User: The target is filamentous hemagglutinin from Lysinibacillus: MDELANSGVKYNPNDVVAVTKNADGKIVWLENGNSQAGFNHILNHADEFATKGINQSQLPEFITKAVSEGKIVGYQGKGTGRPIYEINFNGQTQRVAITTGSNGFIVGANPVSIK

The starting antibody Fv, numbered sequentially along each chain, is: VH: EVQLQESGPGLVQPSQSLSITCTVSGFSLNDVFVHWVRQSPGKGLEWLGVIDLEDTTNYNAAFISRLSISKDNSKSQVFFKMNSLQTNDTAIYFCVRINIDTGLLIYWGQGTLVTVSA VL: DVLMTQTPLSLPVSLGDQASISCRSSQTLLNKYGNTFLEWYLQKPGQSPKLLIYKVSNRASGVPDRFSGSGSGTDFTLKISRVEAADLGVYYCFQQYNNRFTFGGGTKLEIK

Modelled complex:
Amino acid sequence: MDELANSGVKYNPNDVVAVTKNADGKIVWLENGNSQAGFNHILNHADEFATKGINQSQLPEFITKAVSEGKIVGYQGKGTGRPIYEINFNGQTQRVAITTGSNGFIVGANPVSIK
Amino acid sequence: EVQLQESGPGLVQPSQSLSITCTVSGFSLNDVFVHWVRQSPGKGLEWLGVIDLEDTTNYNAAFISRLSISKDNSKSQVFFKMNSLQTNDTAIYFCVRINIDTGLLIYWGQGTLVTVSA
Amino acid sequence: DVLMTQTPLSLPVSLGDQASISCRSSQTLLNKYGNTFLEWYLQKPGQSPKLLIYKVSNRASGVPDRFSGSGSGTDFTLKISRVEAADLGVYYCFQQYNNRFTFGGGTKLEIK
């Protein structure tokens, strides 16, 4: 919260769910957001995350740890694609694809199966 | 200054395809979603589809079989293509930018009239 | 698919009247996390639509407090406490539920 407030980016302080820094030291954050972006949008995947052992209440921590501590192991989708992060969470190796906007806003996330 | 400008054919014959280009300025397509909306006298505003930051598309179910949205971020252009036009597809077509942090339809293009007539 | 039904289709008023416009959805717009993404737009003749209300009851920047939104579940209302000439045009509700997007059919606010 303090680092986000001092960063100069535009955000909604009442909507912030979690804040962290990525591997490059850049502030990234998750807001409740809207139907198209943020935590409300990520929750469309809640059942998918749950089948991998990541409960809805754990998602803010999981996503922020993935962005801050995870290793990028690939990209999902066309073009450059959505980075796929690999992290140990709850004693299991997990992969998650996460889109972050250029300002650090966490746009979306979806679980990725380990092949 | 944020601007969106649609460029379309004006007149299209039935059964043909419609192609509209939305050219944007004052912002990067990497940071926004772009929606397409049309307006006709019989139905008012109709939502048609959206393209996100990663070129993932979501279409109105009534149009999904004949609608394709794409973009070229380096050209600041979003492309709208709709096949198999009928006369009831006559409408003003808009491209609309949203900021991803709000999800709200705030920045509208001027719109381009497309008339489908034999 | 989520259908949005607006009533009335036309609402003739005198300047200074109160106006009330209804929007009903074919299913609840309350998502499982307690949010309802329901908006109201005004389109004046020859202009693009402009946002009035978001998340049911929040006025967009610059929107006068004579506009108010209310409702929940499937039933939503836009009220204008004192209609001015600048308020004339077509009003649309718009929903964003579970990655689906639907405009209502519109309500034309016009002079008697």
């Amino acid at each position: 919260m303090d680092e986000l407030a001092n960063s100069g980016v535009k955000y909604n302080p009442n909507d912030v769910v979690a804040v962290t820094k990525n591997a490059d030291g850049k502030i990234v954050w998750l807001e409740n957001g809207n139907s198209q972006a943020g935590f409300n949008h990520i929750l469309n995947h809640a059942d998918e995350f749950a089948t991998k052992g990541i409960n809805q209440s754990q998602l803010p921590e999981f996503i922020t740890k993935a962005v801050s501590e995870g290793k990028i192991v690939g990209y999902q989708g066309k073009g450059t694609g959505r980075p796929i992060y690999e992290i140990n969470f709850n004693g299991q190796t997990q992969r998650v694809a996460i889109t972050t906007g250029s300002n650090g806003f966490i746009v979306g996330a979806n679980p990725v199966s380990i092949k | 200054e944020v601007q969106l400008q649609e460029s379309g054919p004006g007149l299209v014959q039935p059964s043909q395809s419609l192609s509209i280009t939305c050219t944007v300025s004052g912002f990067s397509l990497n940071d926004v979603f772009v929606h397409w909306v049309r307006q006709s006298p019989g139905k008012g505003l109709e939502w048609l589809g959206v393209i996100d930051l990663e070129d993932t598309t979501n279409y109105n179910a009534a149009f999904i079989s004949r609608l394709s949205i794409s973009k070229d971020n380096s050209k600041s252009q979003v492309f709208f293509k709709m096949n198999s036009l009928q006369t009831n597809d006559t409408a003003i077509y808009f491209c609309v930018r949203i900021n991803i942090d709000t999800g709200l339809l705030i920045y509208w293009g001027q719109g381009t009239l497309v008339t489908v007539s034999a | 698919d989520v259908l949005m039904t607006q009533t009335p289709l036309s609402l003739p008023v005198s300047l200074g009247d109160q106006a009330s416009i209804s929007c009903r959805s074919s299913q609840t717009l309350l998502n499982k996390y307690g949010n309802t993404f329901l908006e109201w737009y005004l389109q004046k003749p020859g202009q693009s639509p402009k946002l009035l209300i978001y998340k049911v009851s929040n006025r967009a920047s610059g929107v006068p407090d004579r506009f108010s939104g209310s409702g929940s579940g499937t039933d939503f209302t836009l009220k204008i406490s004192r209609v001015e000439a600048a308020d004339l045009g077509v009003y649309y509700c718009f929903q964003q539920y579970n990655n689906r997007f639907t405009f209502g059919g519109g309500t034309k606010l016009e002079i008697k």

All structures and binding outcomes here are predictions from modeled complexes, not measurements.

How is VH E54N + VL N98G expected to bind relative to the starting sequence?

Model: Likely about as well, so the start remains the parent sequence. VH E54 forms a salt bridge with target R82 and a hydrogen bond to target T99. Asparagine gives up the charge but keeps the hydrogen bond and rests against target G81 and R82, suggesting that this salt bridge is dispensable. VL position 98 only grazes target N44 with either residue.

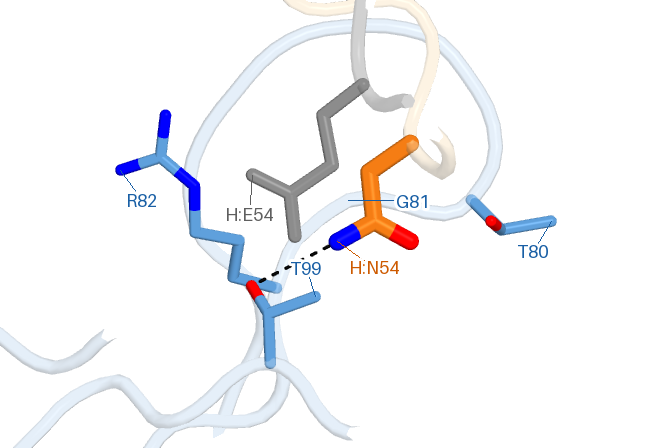
VH E54N is shown with the old side chain in gray, the new one in orange, and target T80, G81, R82 and T99 in blue. In every panel, a dashed line is a polar contact in that particular model; the description keeps to bonds found in a majority of the models.

User: Is VH E54N + VL F101L tolerated without loss of affinity?

Model: No, predicted affinity drops, and the parent sequence stays. VH N54 behaves as before, while leucine at VL 101 loses the ring's packing against target Q36. Elsewhere, VH D52 gains a salt bridge with target R82, and VL Y33 loses its hydrogen bond to the backbone of target L43. VL F101L is the likelier cause, though this mutant does not isolate it.

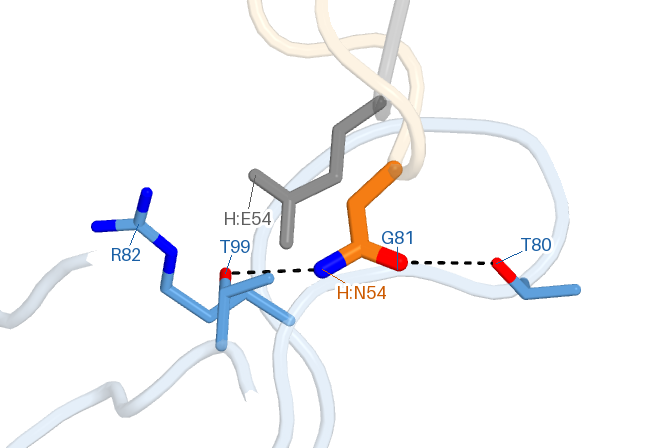
VH E54N is shown beside target T80, G81, R82 and T99.

User: Rate VH F33D + VL F37S: helps, hurts, or neutral?

Model: It is predicted to hurt badly, so neither substitution is kept. In the parent sequence, VH F33 lies against target Q36, and VL F37 against target N34, S35 and N40. The mutant cannot be placed reliably on the target, so its contacts are unknown. Small polar side chains probably cannot replace the broad surfaces of these rings, but their separate effects are unresolved.

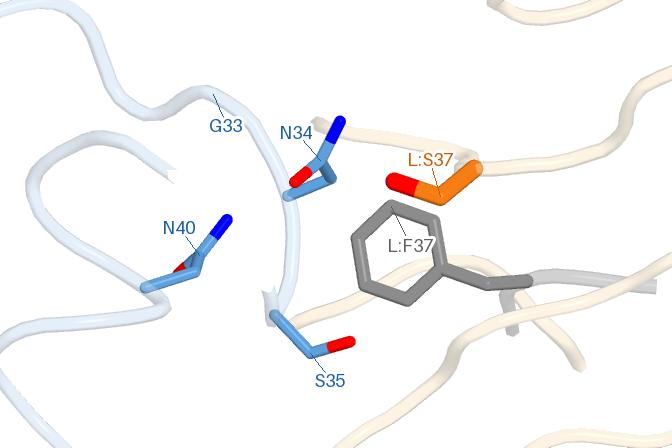
VL F37S is shown with target G33, N34, S35 and N40.

User: True or false: relative to the parent sequence, VL F37H + VL Q96I would favor binding.

Model: False; it is expected to disfavor binding strongly, and is set aside. Isoleucine cannot supply the side-chain hydrogen bonds that VL Q96 makes to target S35 and Q36, and histidine puts a smaller, more polar ring beside the same loop. Either could matter, but the modeled complex is too uncertain to show new contacts.

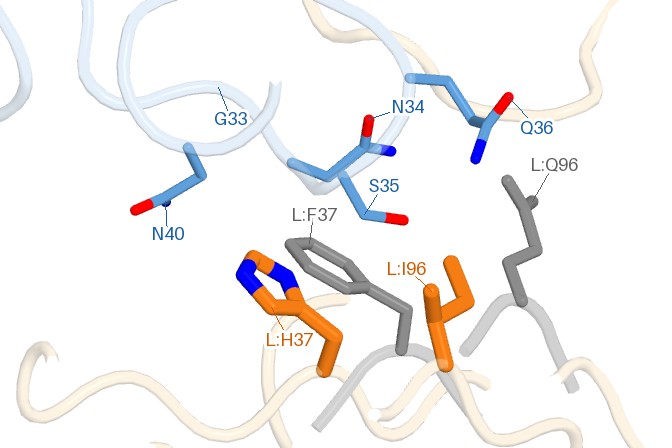
VL F37H + VL Q96I is shown with target G33, N34, S35, Q36 and N40.

User: What is the expected outcome of VL F101L alone?

Model: Binding is likely much impaired, and the parent sequence stands. The phenylalanine in CDR-L3 sits against target Q36, and with leucine no dependable binding arrangement emerges. Hydrophobicity alone seems insufficient, perhaps because a flat ring better supports the glutamine. The contacts do not explain why the loss is milder alongside VH E54N.

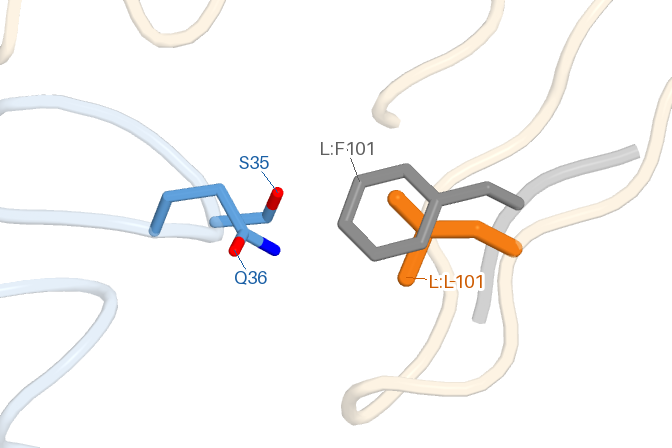
VL F101L is shown with target S35 and Q36.

User: Is VL Y33I tolerated without loss of affinity?

Model: Yes, and predicted affinity even improves, making this the new parent sequence. The tyrosine in CDR-L1 touches target L43 and Q56 and hydrogen-bonds to the L43 backbone. Isoleucine instead nestles among target N32, F39, N40 and L43. Nearby, VL N31 gains a hydrogen bond to target N40, and VL K32 meets target A46. An aliphatic side chain appears to suit this partly hydrophobic patch well enough to outweigh the lost hydrogen bond and some lost CDR-H3 contacts.

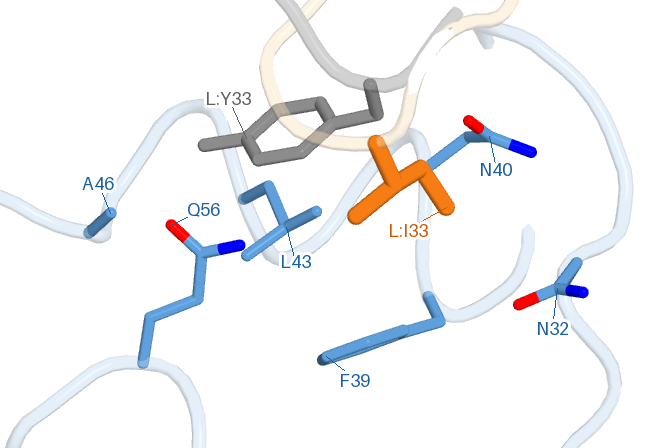
VL Y33I is shown with target N32, F39, N40, L43, A46 and Q56.

User: Does VL F37Y help, hurt, or make no difference?

Model: It hurts predicted binding, so phenylalanine stays. Tyrosine still covers target N34 and S35, but trades packing against target N40 for a hydrogen bond. Meanwhile, VL N31 loses its own bond to that residue, and VL K32 and VL I33 lose contact with target A46 and N32, respectively. The added hydroxyl may unsettle how CDR-L1 sits.

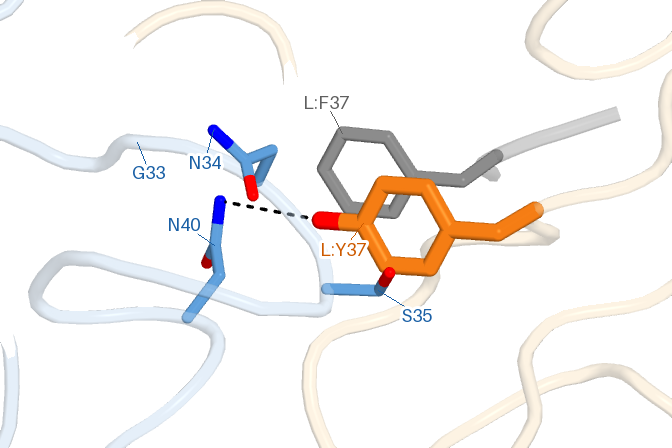
VL F37Y is shown with target G33, N34, S35 and N40.

User: True or false: VH E54Q + VH D101M + VL K32R would favor binding.

Model: True, by prediction, and all three enter the parent sequence. VL R32 keeps the lysine's contacts with target L43 and A46 and adds a salt bridge to target D47. Where VH D101 only brushes target N34, methionine bonds to it through its backbone and lays its nonpolar side chain against target F105. VH Q54 stays against target R82. The new salt bridge and hydrophobic contact are both plausible contributors.

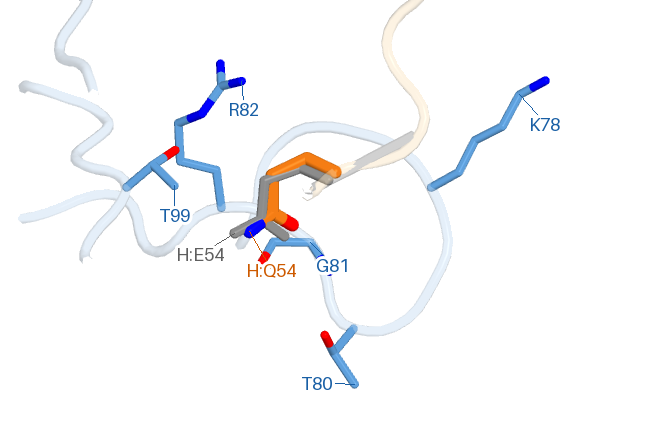
VH E54Q is shown with target K78, T80, G81, R82 and T99.

User: Report the expected outcome of VH T56D + VL I33L relative to the parent sequence.

Model: Likely improved, and both are carried forward. VH T56 has no lasting contact with the target, whereas aspartate forms a salt bridge with target R82. VL L33 keeps the isoleucine's contacts with target N32, N40 and L43 and regains target F39, which has slipped out of contact in the parent sequence. Charge pairing, a closer hydrophobic fit, or both could account for the gain.

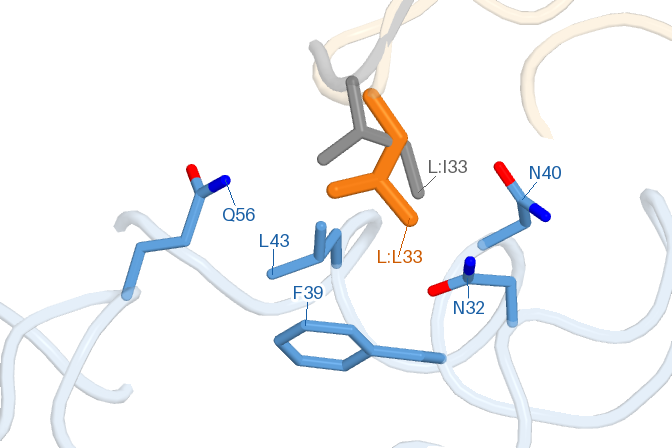
VL I33L is shown with target N32, F39, N40, L43 and Q56.

User: Can the binder take VH D31P + VL R32K without losing affinity?

Model: No, computed affinity falls, and the mutant is dropped. VH D31 hydrogen-bonds to the side chain and backbone of target S102, while proline makes no stable contact. Lysine at VL 32 still touches target L43 and A46 but lacks the salt bridge to target D47, so positive charge alone may not suffice. VH I100 also comes away from target F105. Either substitution could be responsible.

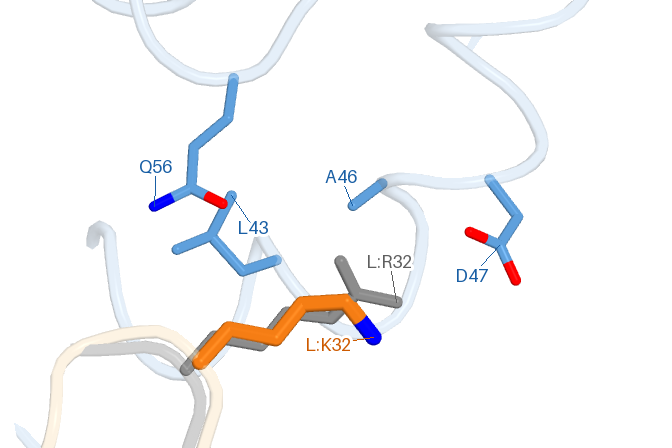
VL R32K is shown with target L43, A46, D47 and Q56.

User: Rate VH I100T + VH G103D + VL F37Y: helps, hurts, or neutral?

Model: It hurts modeled binding severely, leaving the parent sequence unchanged. In CDR-H3, VH I100 and VH G103 make backbone hydrogen bonds to target N34 and Q36, respectively, and the isoleucine also meets target F105. Their replacements merely skim target N34. VL Y37 adds hydrogen bonds to target N40 and the G33 backbone, but is already unfavorable alone. The loosened CDR-H3 probably deepens the loss.

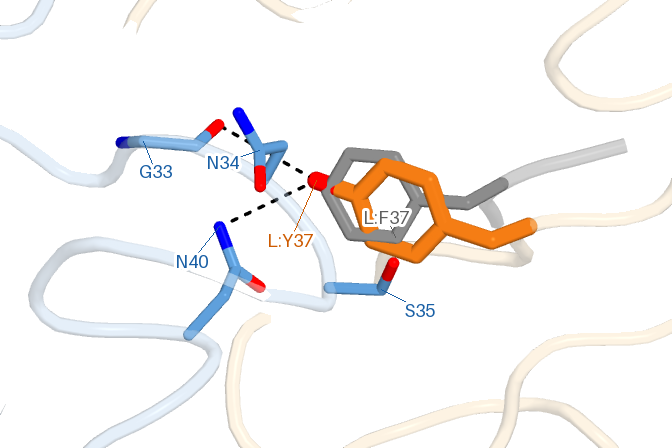
VL F37Y is shown beside target G33, N34, S35 and N40.

User: True or false: VH F33H + VH D52E + VH I98V would favor binding.

Model: True in the predictions, so this becomes the parent sequence. VH H33 gives up the phenylalanine's contact with target V107, but keeps a ring against target Q36 and adds a hydrogen bond to its backbone. VH position 52 shifts from grazing target R82 to grazing target H41, and VH position 98 stays at the fringe of target Q36. VH Q54 also gains contact with target T99. Histidine offers the clearest rationale, though it is not tested alone.

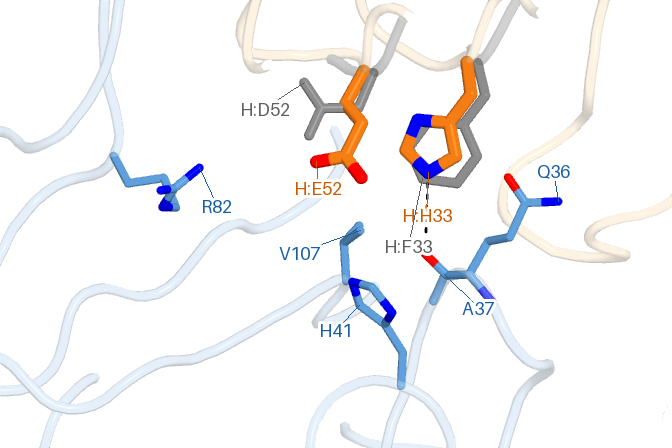
VH F33H + VH D52E is shown with target Q36, A37, H41, R82 and V107.

User: What outcome is expected for VH D31G + VH L53N + VL F37W?

Model: Binding is likely far weaker, and none is retained. Glycine at VH 31 loses the hydrogen bonds to target S102, and asparagine at VH 53 scarcely reaches target T99 and V107, where leucine fits closely. VL W37 keeps the phenylalanine's contacts and extends to target G33. The visible losses lie in VH, although the bulkier ring may also carry a cost.

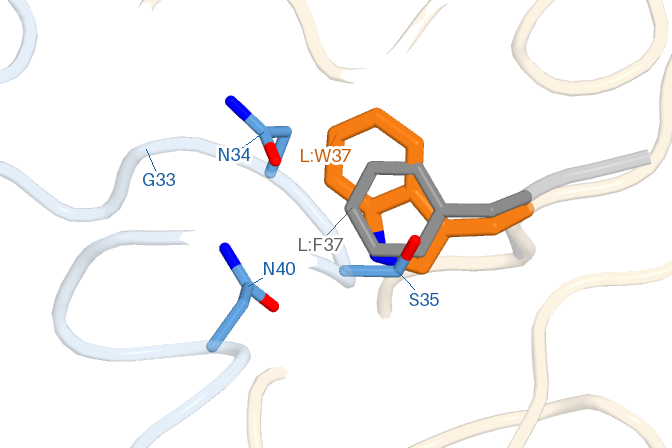
VL F37W is shown with target G33, N34, S35 and N40.

User: Is VH D55E tolerated without loss of affinity?

Model: Yes, with predicted affinity about unchanged, so the parent sequence keeps aspartate. VH D55 rests against target K78, while the longer glutamate only brushes target K78 and G79. VH D31 also loses its bond to the backbone of target S102. The retained charge may be enough at this position.

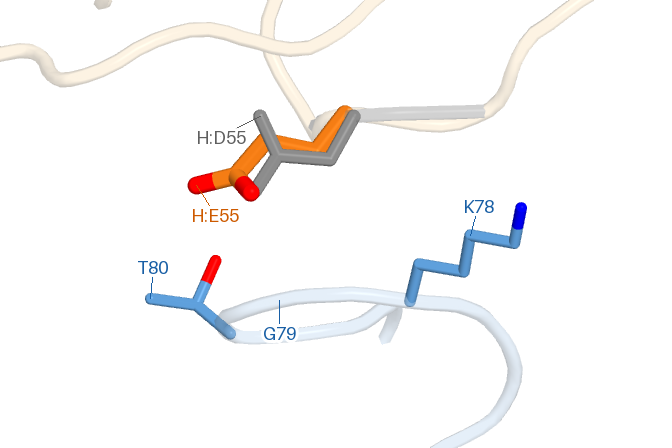
VH D55E is shown with target K78, G79 and T80.

User: Which design is best overall, and what does this target want from a binder?

Model: The best carries VH F33H + D52E + E54Q + T56D + I98V + D101M and VL K32R + Y33L. It is predicted to bind far better than the start, with a confidently modeled interface: VH: EVQLQESGPGLVQPSQSLSITCTVSGFSLNDVHVHWVRQSPGKGLEWLGVIELQDDTNYNAAFISRLSISKDNSKSQVFFKMNSLQTNDTAIYFCVRVNIMTGLLIYWGQGTLVTVSA VL: DVLMTQTPLSLPVSLGDQASISCRSSQTLLNRLGNTFLEWYLQKPGQSPKLLIYKVSNRASGVPDRFSGSGSGTDFTLKISRVEAADLGVYYCFQQYNNRFTFGGGTKLEIK

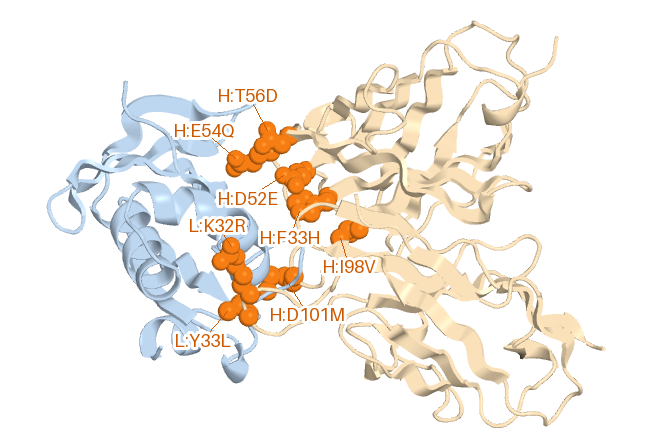
The final complex is shown with the target in pale blue, the binder in pale orange, and side chains that differ from the start as orange spheres.

The predictions favor a close hold on target N34, S35 and Q36. That means phenylalanines at VL 37 and VL 101, hydrogen-bonding side chains at VH H33, VH H35 and VL Q96, and backbone bonds from VH I100, VH M101 and VH G103. Along the neighboring helix, they favor an aliphatic residue at VL 33 against target F39 and L43.

With support only from combined substitutions, they also favor arginine at VL 32 for target D47, aspartate at VH 56 for target R82, aspartate at VH 31 for target S102, and nonpolar side chains at VH 53 and VH 101 for target V107 and F105. VH 54 and VH 55 appear more forgiving.

The clearest substitutions to avoid are VL F101L and VL F37Y, each unfavorable alone. Every other mutant that replaces VL F37 also fares poorly in the predictions, as do those that replace VH D31 or change VH I100 and VH G103 together.